The target, a DUF4186 domain-containing protein from Alphaproteobacteria: MPEFQKPAPLDIKCTSTDCDNDLHCFKQLKKMTPDQRGKCRSCGADLVDWKRLHRRNKGDAAHTFEALQHELIRHHFFHRPVDEQAMRHAQRKGRIALKGAARDRLGKYLAVAEPPRDGRQTPLEGNAIYYAQHATATCCRTCLQYWHNIPKGRPLTAEEFDYCTSLVDLFLDEKLPDLADEPMKVPPRPRGLPPEPEGPHP

The starting design, a 72-residue minibinder: QSEEELEEAYEEVQIFAQDIYDDYKDDEDYDEEQIERLVLERALKYYGVKSSEEYKFFKRVAKELAKELYNQ

In silico complex, binder last:
Amino acid sequence: MPEFQKPAPLDIKCTSTDCDNDLHCFKQLKKMTPDQRGKCRSCGADLVDWKRLHRRNKGDAAHTFEALQHELIRHHFFHRPVDEQAMRHAQRKGRIALKGAARDRLGKYLAVAEPPRDGRQTPLEGNAIYYAQHATATCCRTCLQYWHNIPKGRPLTAEEFDYCTSLVDLFLDEKLPDLADEPMKVPPRPRGLPPEPEGPHP
Amino acid sequence: QSEEELEEAYEEVQIFAQDIYDDYKDDEDYDEEQIERLVLERALKYYGVKSSEEYKFFKRVAKELAKELYNQ
Repeated sequence: MPEFQKPAPLDIKCTSTDCDNDLHCFKQLKKMTPDQRGKCRSCGADLVDWKRLHRRNKGDAAHTFEALQHELIRHHFFHRPVDEQAMRHAQRKGRIALKGAARDRLGKYLAVAEPPRDGRQTPLEGNAIYYAQHATATCCRTCLQYWHNIPKGRPLTAEEFDYCTSLVDLFLDEKLPDLADEPMKVPPRPRGLPPEPEGPHP
Repeated sequence: QSEEELEEAYEEVQIFAQDIYDDYKDDEDYDEEQIERLVLERALKYYGVKSSEEYKFFKRVAKELAKELYNQ
């Protein structure tokens, strides 16, 4: 019985943990008491200086990036090289246009009061901007709320939007340090469709 | 394939198509055919497509969506 069941795009989910290796998830559960909020939802580890992080100080980005890496999903995107499609896209855009595209995407899919994707996850591969959004917790309004103290339900302020953009820009600079400012002449992918599979195996 | 499963898949591919179009719409070397290819490739990977029936569905959907995006 063929079904359009989506496989997990990664080995991990946004709430996955591996607490034995110090990789956690701080997304709140509805039943958490105030004392439990801000601690790992699986093991209770208290690893993040939320007061400092919630000040949203651009000059404190190194602290913010280190804190983000305590969360398994963020750690994954900080340390996994961008995939081939994402690298080709970045090279064809160049750093300046890539950052412009990042700003445009954040404006369209994050900054509005009710983003048009009805809570659908930022894609997990194919564009370096997606890596940046997942790593910096600028991927959805739920992540903005608990990581950056930016509430859901209203548009981002200009200051909030500028902060989100600054984290993404910094991540892209660190992730792609050798990316040229201007577009590179990287050939487009070959034309023609991917081959039809030979058929299902019973 | 229930009609509901096909409709859900179509909606998901619409999201892929919009993302891919947004990524490449300003790239002069990428046209409707290239976007169709990228949309189909992502859908085949996302759904782990192994059957000709599923392939044909996604091929038709990718073609339609790429056409719509480039003619809007």

The site was rich in basic side chains and prolines. Binder helix 1 ran past target H89, R105, K108, R117 and R120, and the acidic loop after it faced target R92 and R191. Helices 2 and 3 held the target's proline-rich stretch from R189 to P197, while helices 1 and 3 enclosed target F4. All structures and binding outcomes described here were computed, not measured.

The first mutant, I15->E, was predicted to bind more loosely than the starting design, which remained the baseline. On helix 1, isoleucine had rested against target R117 and R120. Glutamate still touched R117 and formed a salt bridge with R120, but binder D19 lost its bridge to target R105, and binder D23 its hydrogen bond to target N127. The new charge pair may not have repaid these shifts along the helix.

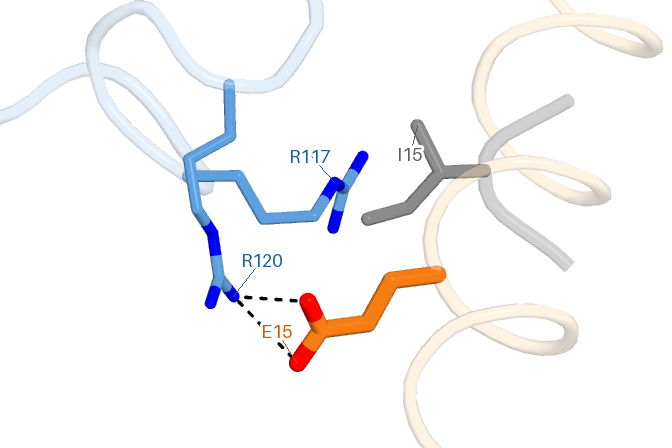
I15->E beside target R117 and R120, with the old side chain in gray, the new one in orange and target residues in blue. Each close-up shows one of several predicted models, with close polar atoms joined by dashes; the text goes by what most predictions agree on, which may be fewer bonds.

With D23->M + Y24->H + K56->N, predicted engagement of the target waned. At the end of helix 1, M23 and H24 both stayed against target H89, but methionine could only touch target N127, where aspartate had made a hydrogen bond. Position 56 in helix 3 had little contact to lose. The missing bond is a plausible cause, though the replacements were not tested separately.

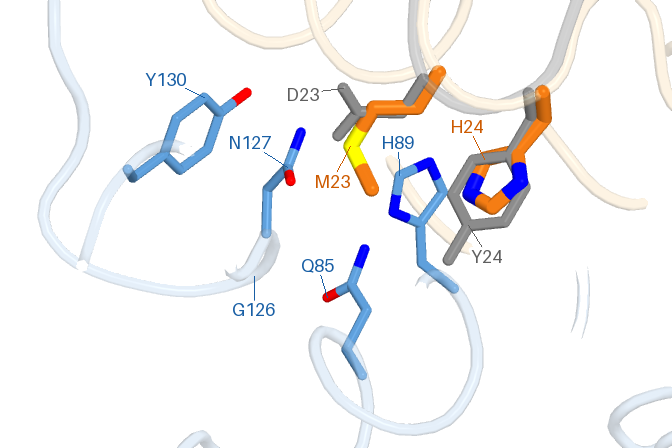
D23->M + Y24->H near target H89, N127 and Y130.

The modelled effect of Y30->E + Q34->E + F57->V on binding was strongly negative, and the binder could not be placed reliably. Loop residue Y30 had lain against target R92 and P188, Q34 in helix 2 had bonded to the backbone of target R189, and F57 in helix 3 had met target F4. Removing aromatic surface may have cost more than added negative charge could recover.

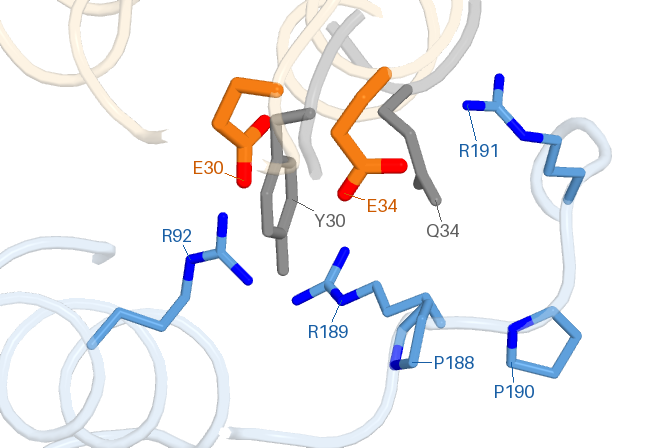
Y30->E + Q34->E with target R92 and P188 through R191.

Upon E41->M, the complex was predicted to form far less readily, with no dependable arrangement. The helix 2 glutamate had paired with target R189 and leaned on target P194. Methionine is similar in length but nonpolar, which suggests that the carboxylate mattered beside this arginine-bearing stretch.

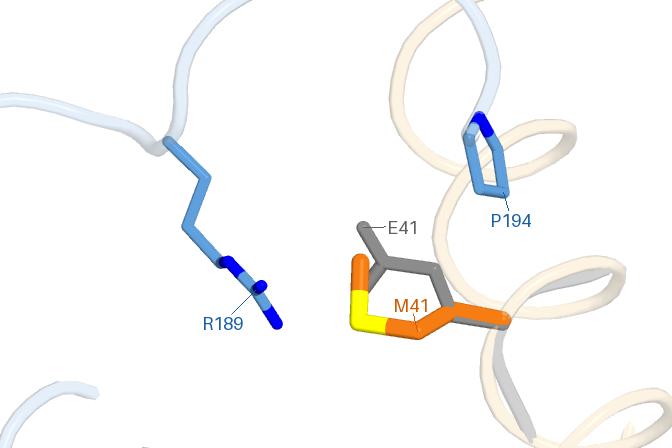
E41->M, laid onto the earlier design's pose, with target R189 and P194.

The D23->N mutant was set against the baseline, and its predicted binding was superior. Asparagine kept the hydrogen bond to target N127 and added one to target Y130, along with a backbone hydrogen bond to target H89. Binder D19 and R42 also gained bonds to target Y130. An amide can donate as well as accept hydrogen bonds, which probably suited this polar patch better than a carboxylate did. This mutant became the baseline.

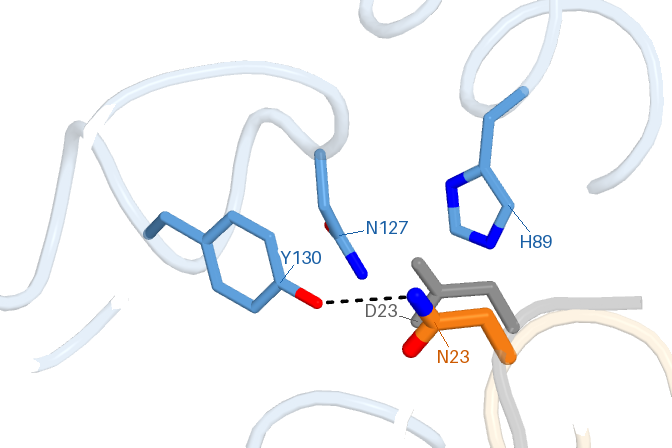
D23->N among target H89, N127 and Y130.

If E12->Q + I15->V + D27->P were made, the prediction ran, binding would be severely compromised. No credible complex emerged. The replacements removed the charges pairing binder E12 with target R120 and binder D27 with target R92, and shortened the side chain lying against target R117. Proline may also have distorted the loop after helix 1, but the blame cannot be divided.

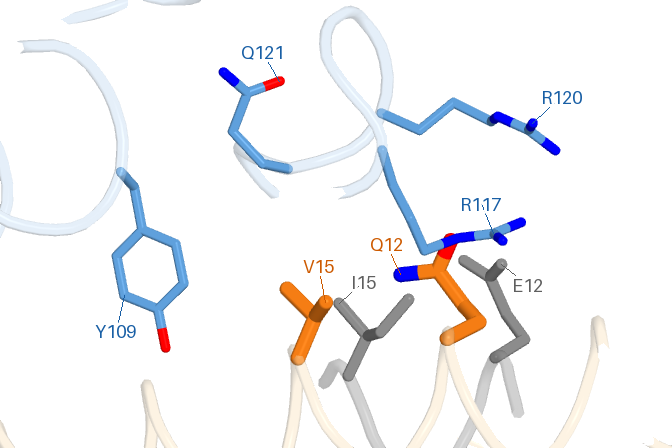
E12->Q + I15->V with target Y109, R117, R120 and Q121.

The I15->W + Y47->F + F57->L mutant was predicted to be on par with the baseline and was not kept. Tryptophan spread across target Y109, R117 and Q121, giving up isoleucine's contact with target R120. From previously idle positions, binder F47 reached target P7 and binder L57 reached target F4. Binder R42, however, lost its hold on target P123 and Y130, perhaps offsetting the added surface.

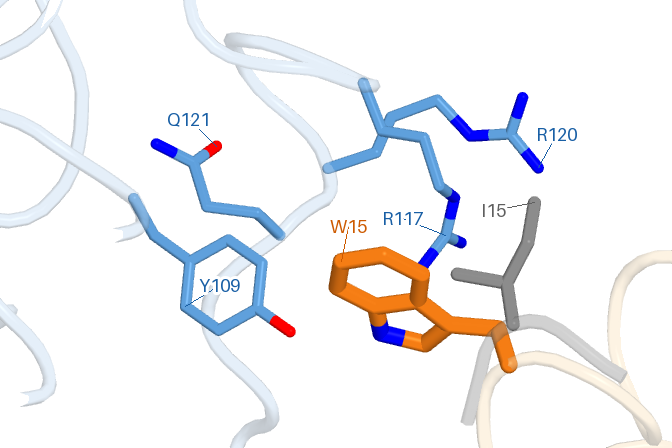
I15->W with target Y109, R117, R120 and Q121.

With R37->F + L40->R + R42->Y, all in helix 2, modelled engagement fell sharply and the binding geometry became uncertain. R37 had bonded to the target backbone at P190 and G192, L40 had covered target L193 and P194, and R42 had bonded to target Y130. A phenylalanine side chain cannot donate such bonds, and arginine brings charge to a nonpolar patch, so several causes are plausible.

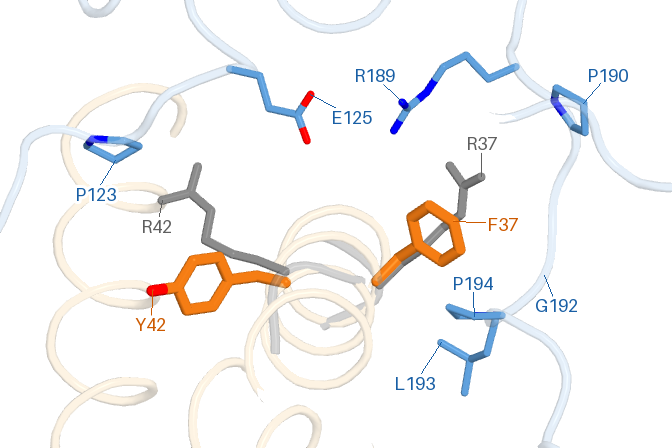
R37->F + R42->Y, laid onto the earlier design's pose, near target P123, E125, R189, P190 and G192.

The computed effect of I15->K + D19->V + L38->I was heavily negative, leaving no trustworthy structure. Lysine put a positive charge where isoleucine had met target R117 and R120. Valine offered nothing polar to target R105, R117 and Y130, the partners of binder D19. Either could have been costly, whereas L38 in helix 2 had only grazed the target.

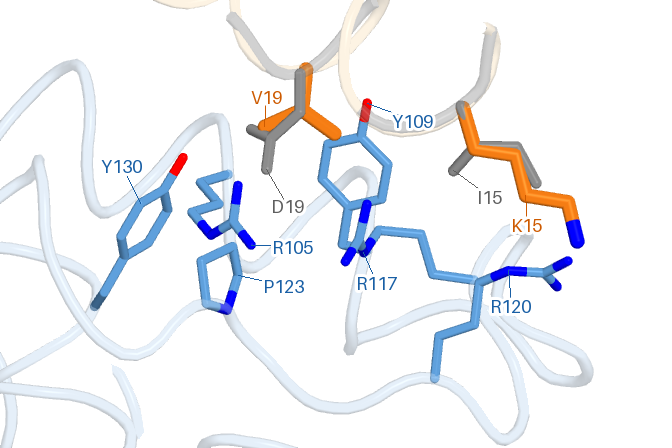
I15->K + D19->V, laid onto the earlier design's pose, with target R105, R117, R120 and Y130.

Upon D22->E + L40->V + R42->M, the complex was expected to form much less readily, and its shape was unresolved. D22 in helix 1 had paired with target K108 and bonded to target Y109, a geometry that a longer acid might miss. Valine had less reach toward target L193 and P194, and methionine could not reproduce arginine's bond to target Y130. These small differences may have added up.

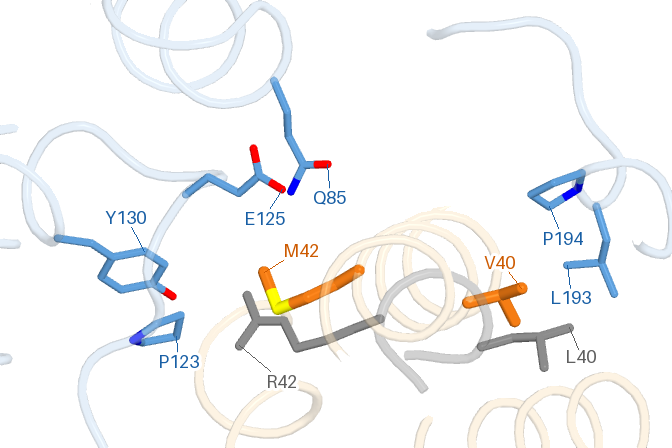
L40->V + R42->M with target P123, Y130, L193 and P194.

When Q34->S was compared with the baseline, its predicted binding was inferior. The glutamine, early in helix 2, had only brushed target R191, and serine made no lasting contact. That difference explains little. The cost may have been indirect, since binder R37 lost a bond to the backbone of target G192 and binder R42 lost its bond to target Y130.

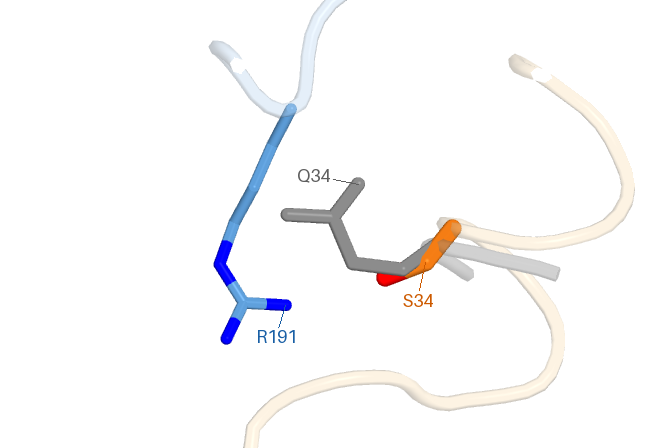
Q34->S beside target R191.

Were D19->Y + D27->E + L40->Y introduced, binding would be expected to suffer greatly. The mutant found no convincing position on the target. Bulky rings replaced the small acid facing target R105 and R117 and the leucine covering target L193 and P194, while the loop acid paired with target R92 grew longer. Crowding is a reasonable guess, though no single replacement was isolated.

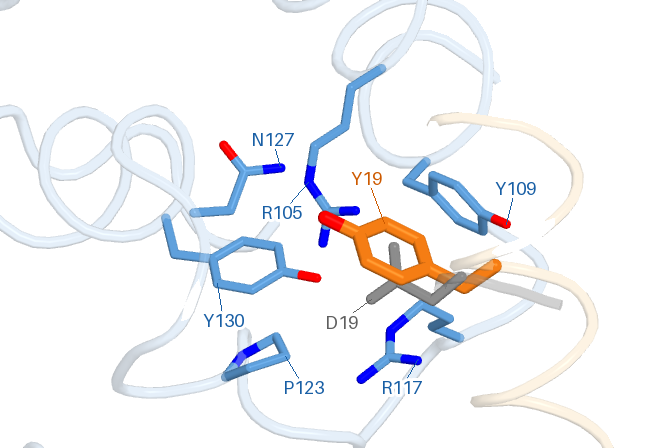
D19->Y, laid onto the earlier design's pose, among target R105, Y109, R117 and Y130.

The E41->L mutant was predicted to bind far more loosely than the baseline, without a settled orientation. In this baseline, binder E41 touched target P194 but showed no salt bridge to target R189, so loss of that bridge cannot be the whole explanation. Together, the leucine and methionine results suggest that nonpolar side chains suited this position poorly.

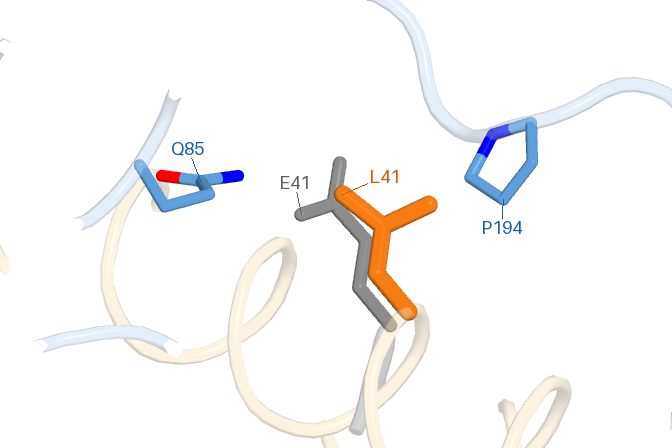
E41->L with target Q85 and P194.

With S52->R, predicted engagement persisted essentially unchanged, and the baseline stood. The helix 3 serine had hydrogen-bonded to target E196, whereas arginine merely skimmed target E196, P197 and H201. The bond appeared dispensable, and placing a positive charge near an acid did not produce a steady salt bridge.

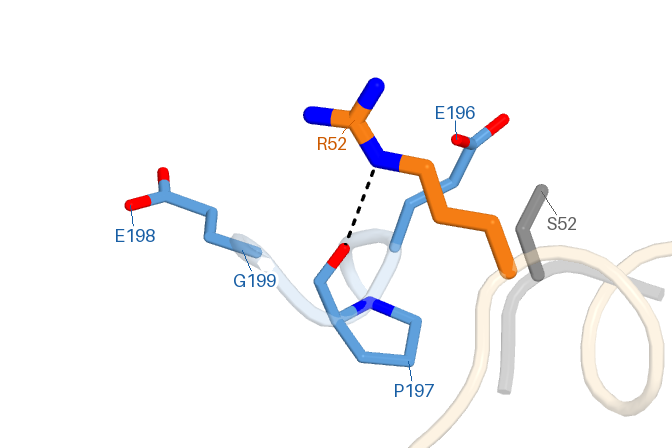
S52->R alongside target E196 through G199.

The predicted effect of E5->D + I15->W + D19->N, all in helix 1, was positive, and this mutant became the baseline. D5 touched target K6, where glutamate had made no steady contact. In place of isoleucine's contacts with target R117 and R120, W15 lay across target Y109, P116, R117 and Q121 and bonded to the Q121 backbone. N19 gave up aspartate's salt bridges and its bond to target Y130, but hydrogen-bonded to target R105 and touched target P123. Binder R42 also gained a salt bridge with target E125.

Tryptophan offers a broad face to proline and arginine as well as a hydrogen bond donor, which seems apt here. Yet it had also appeared in a mutant with no predicted gain, so the credit belongs to the combination.

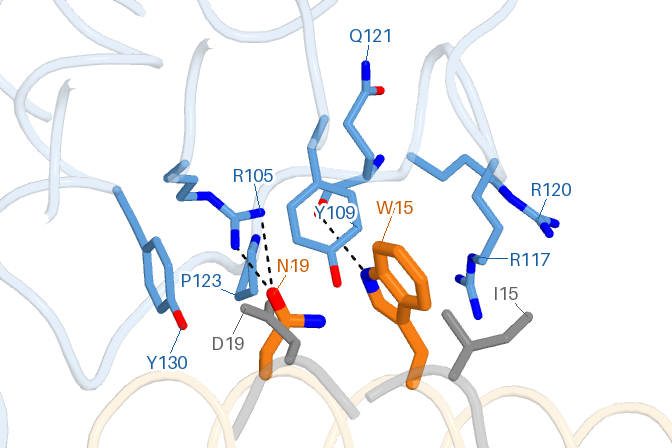
I15->W + D19->N with target R105, Y109, R117, Q121 and P123.

Upon L6->E, the modelled complex formed about as readily as before, and leucine was retained. Near the start of helix 1, leucine had touched target M1 and F4, while glutamate kept only the F4 contact. The target's terminal methionine therefore seemed to contribute little.

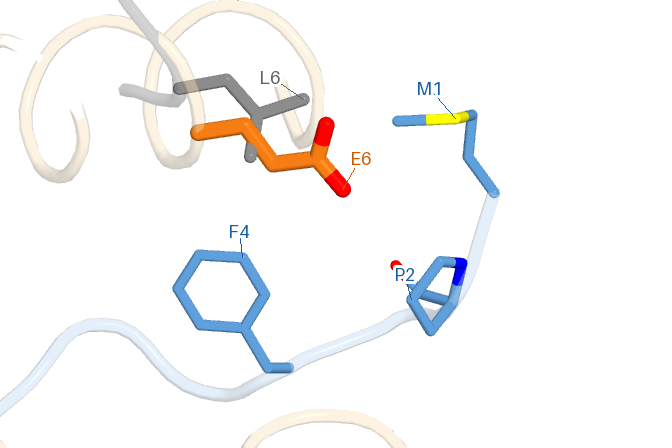
L6->E near target M1, P2 and F4.

Q34->S was set against the updated baseline, and its predicted binding was indistinguishable, so glutamine stayed. Serine lost a hydrogen bond to the backbone of target R189 and contact with target R191, while binder D29 and S52 settled against target R92 and E196, respectively. The contacts do not clearly explain why the same replacement had been harmful earlier. Its effect apparently depended on the surrounding sequence.

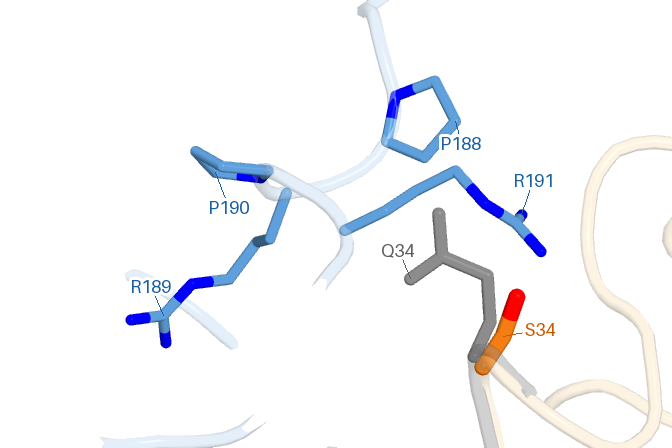
Q34->S with target P188 through R191.

The best design carried E5->D + I15->W + D19->N + D23->N. It was predicted to bind far better than the starting design, with a confidently modelled interface.

Its sequence: QSEEDLEEAYEEVQWFAQNIYDNYKDDEDYDEEQIERLVLERALKYYGVKSSEEYKFFKRVAKELAKELYNQ

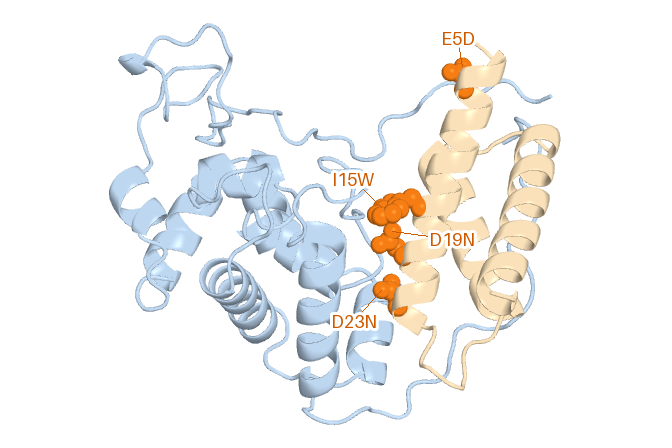
The whole final complex, with the target in pale blue, the binder in pale orange and side chains that differ from the start as orange spheres.

The predictions favored a binder whose helix 1 combined broad packing with neutral hydrogen bonding. The clearest case was asparagine at position 23, facing target H89, N127 and Y130. Tryptophan at 15 and asparagine at 19 were favored as a set with aspartate at 5. Around them, the best design kept acids at 12, 22, 27, 29, 31 and 33 for the target's basic side chains. It held the proline-rich stretch with Y30, R37, L40, E41 and Y55, and met target F4 with F57 and F58. Among these retained residues only E41 was tested alone, so the case for the others rests on contacts or grouped replacements.

The predictions disfavored nonpolar replacements for binder E41 and glutamate at position 15. They also went against combinations that put valine or tyrosine at 19, replaced L40, or stripped away several aromatic or charged contacts together. Binder positions 6 and 52 tolerated the replacements tried, and position 34 did so in only one background. Although the site was basic, predicted binding improved with well-placed amides and packing rather than with extra negative charge.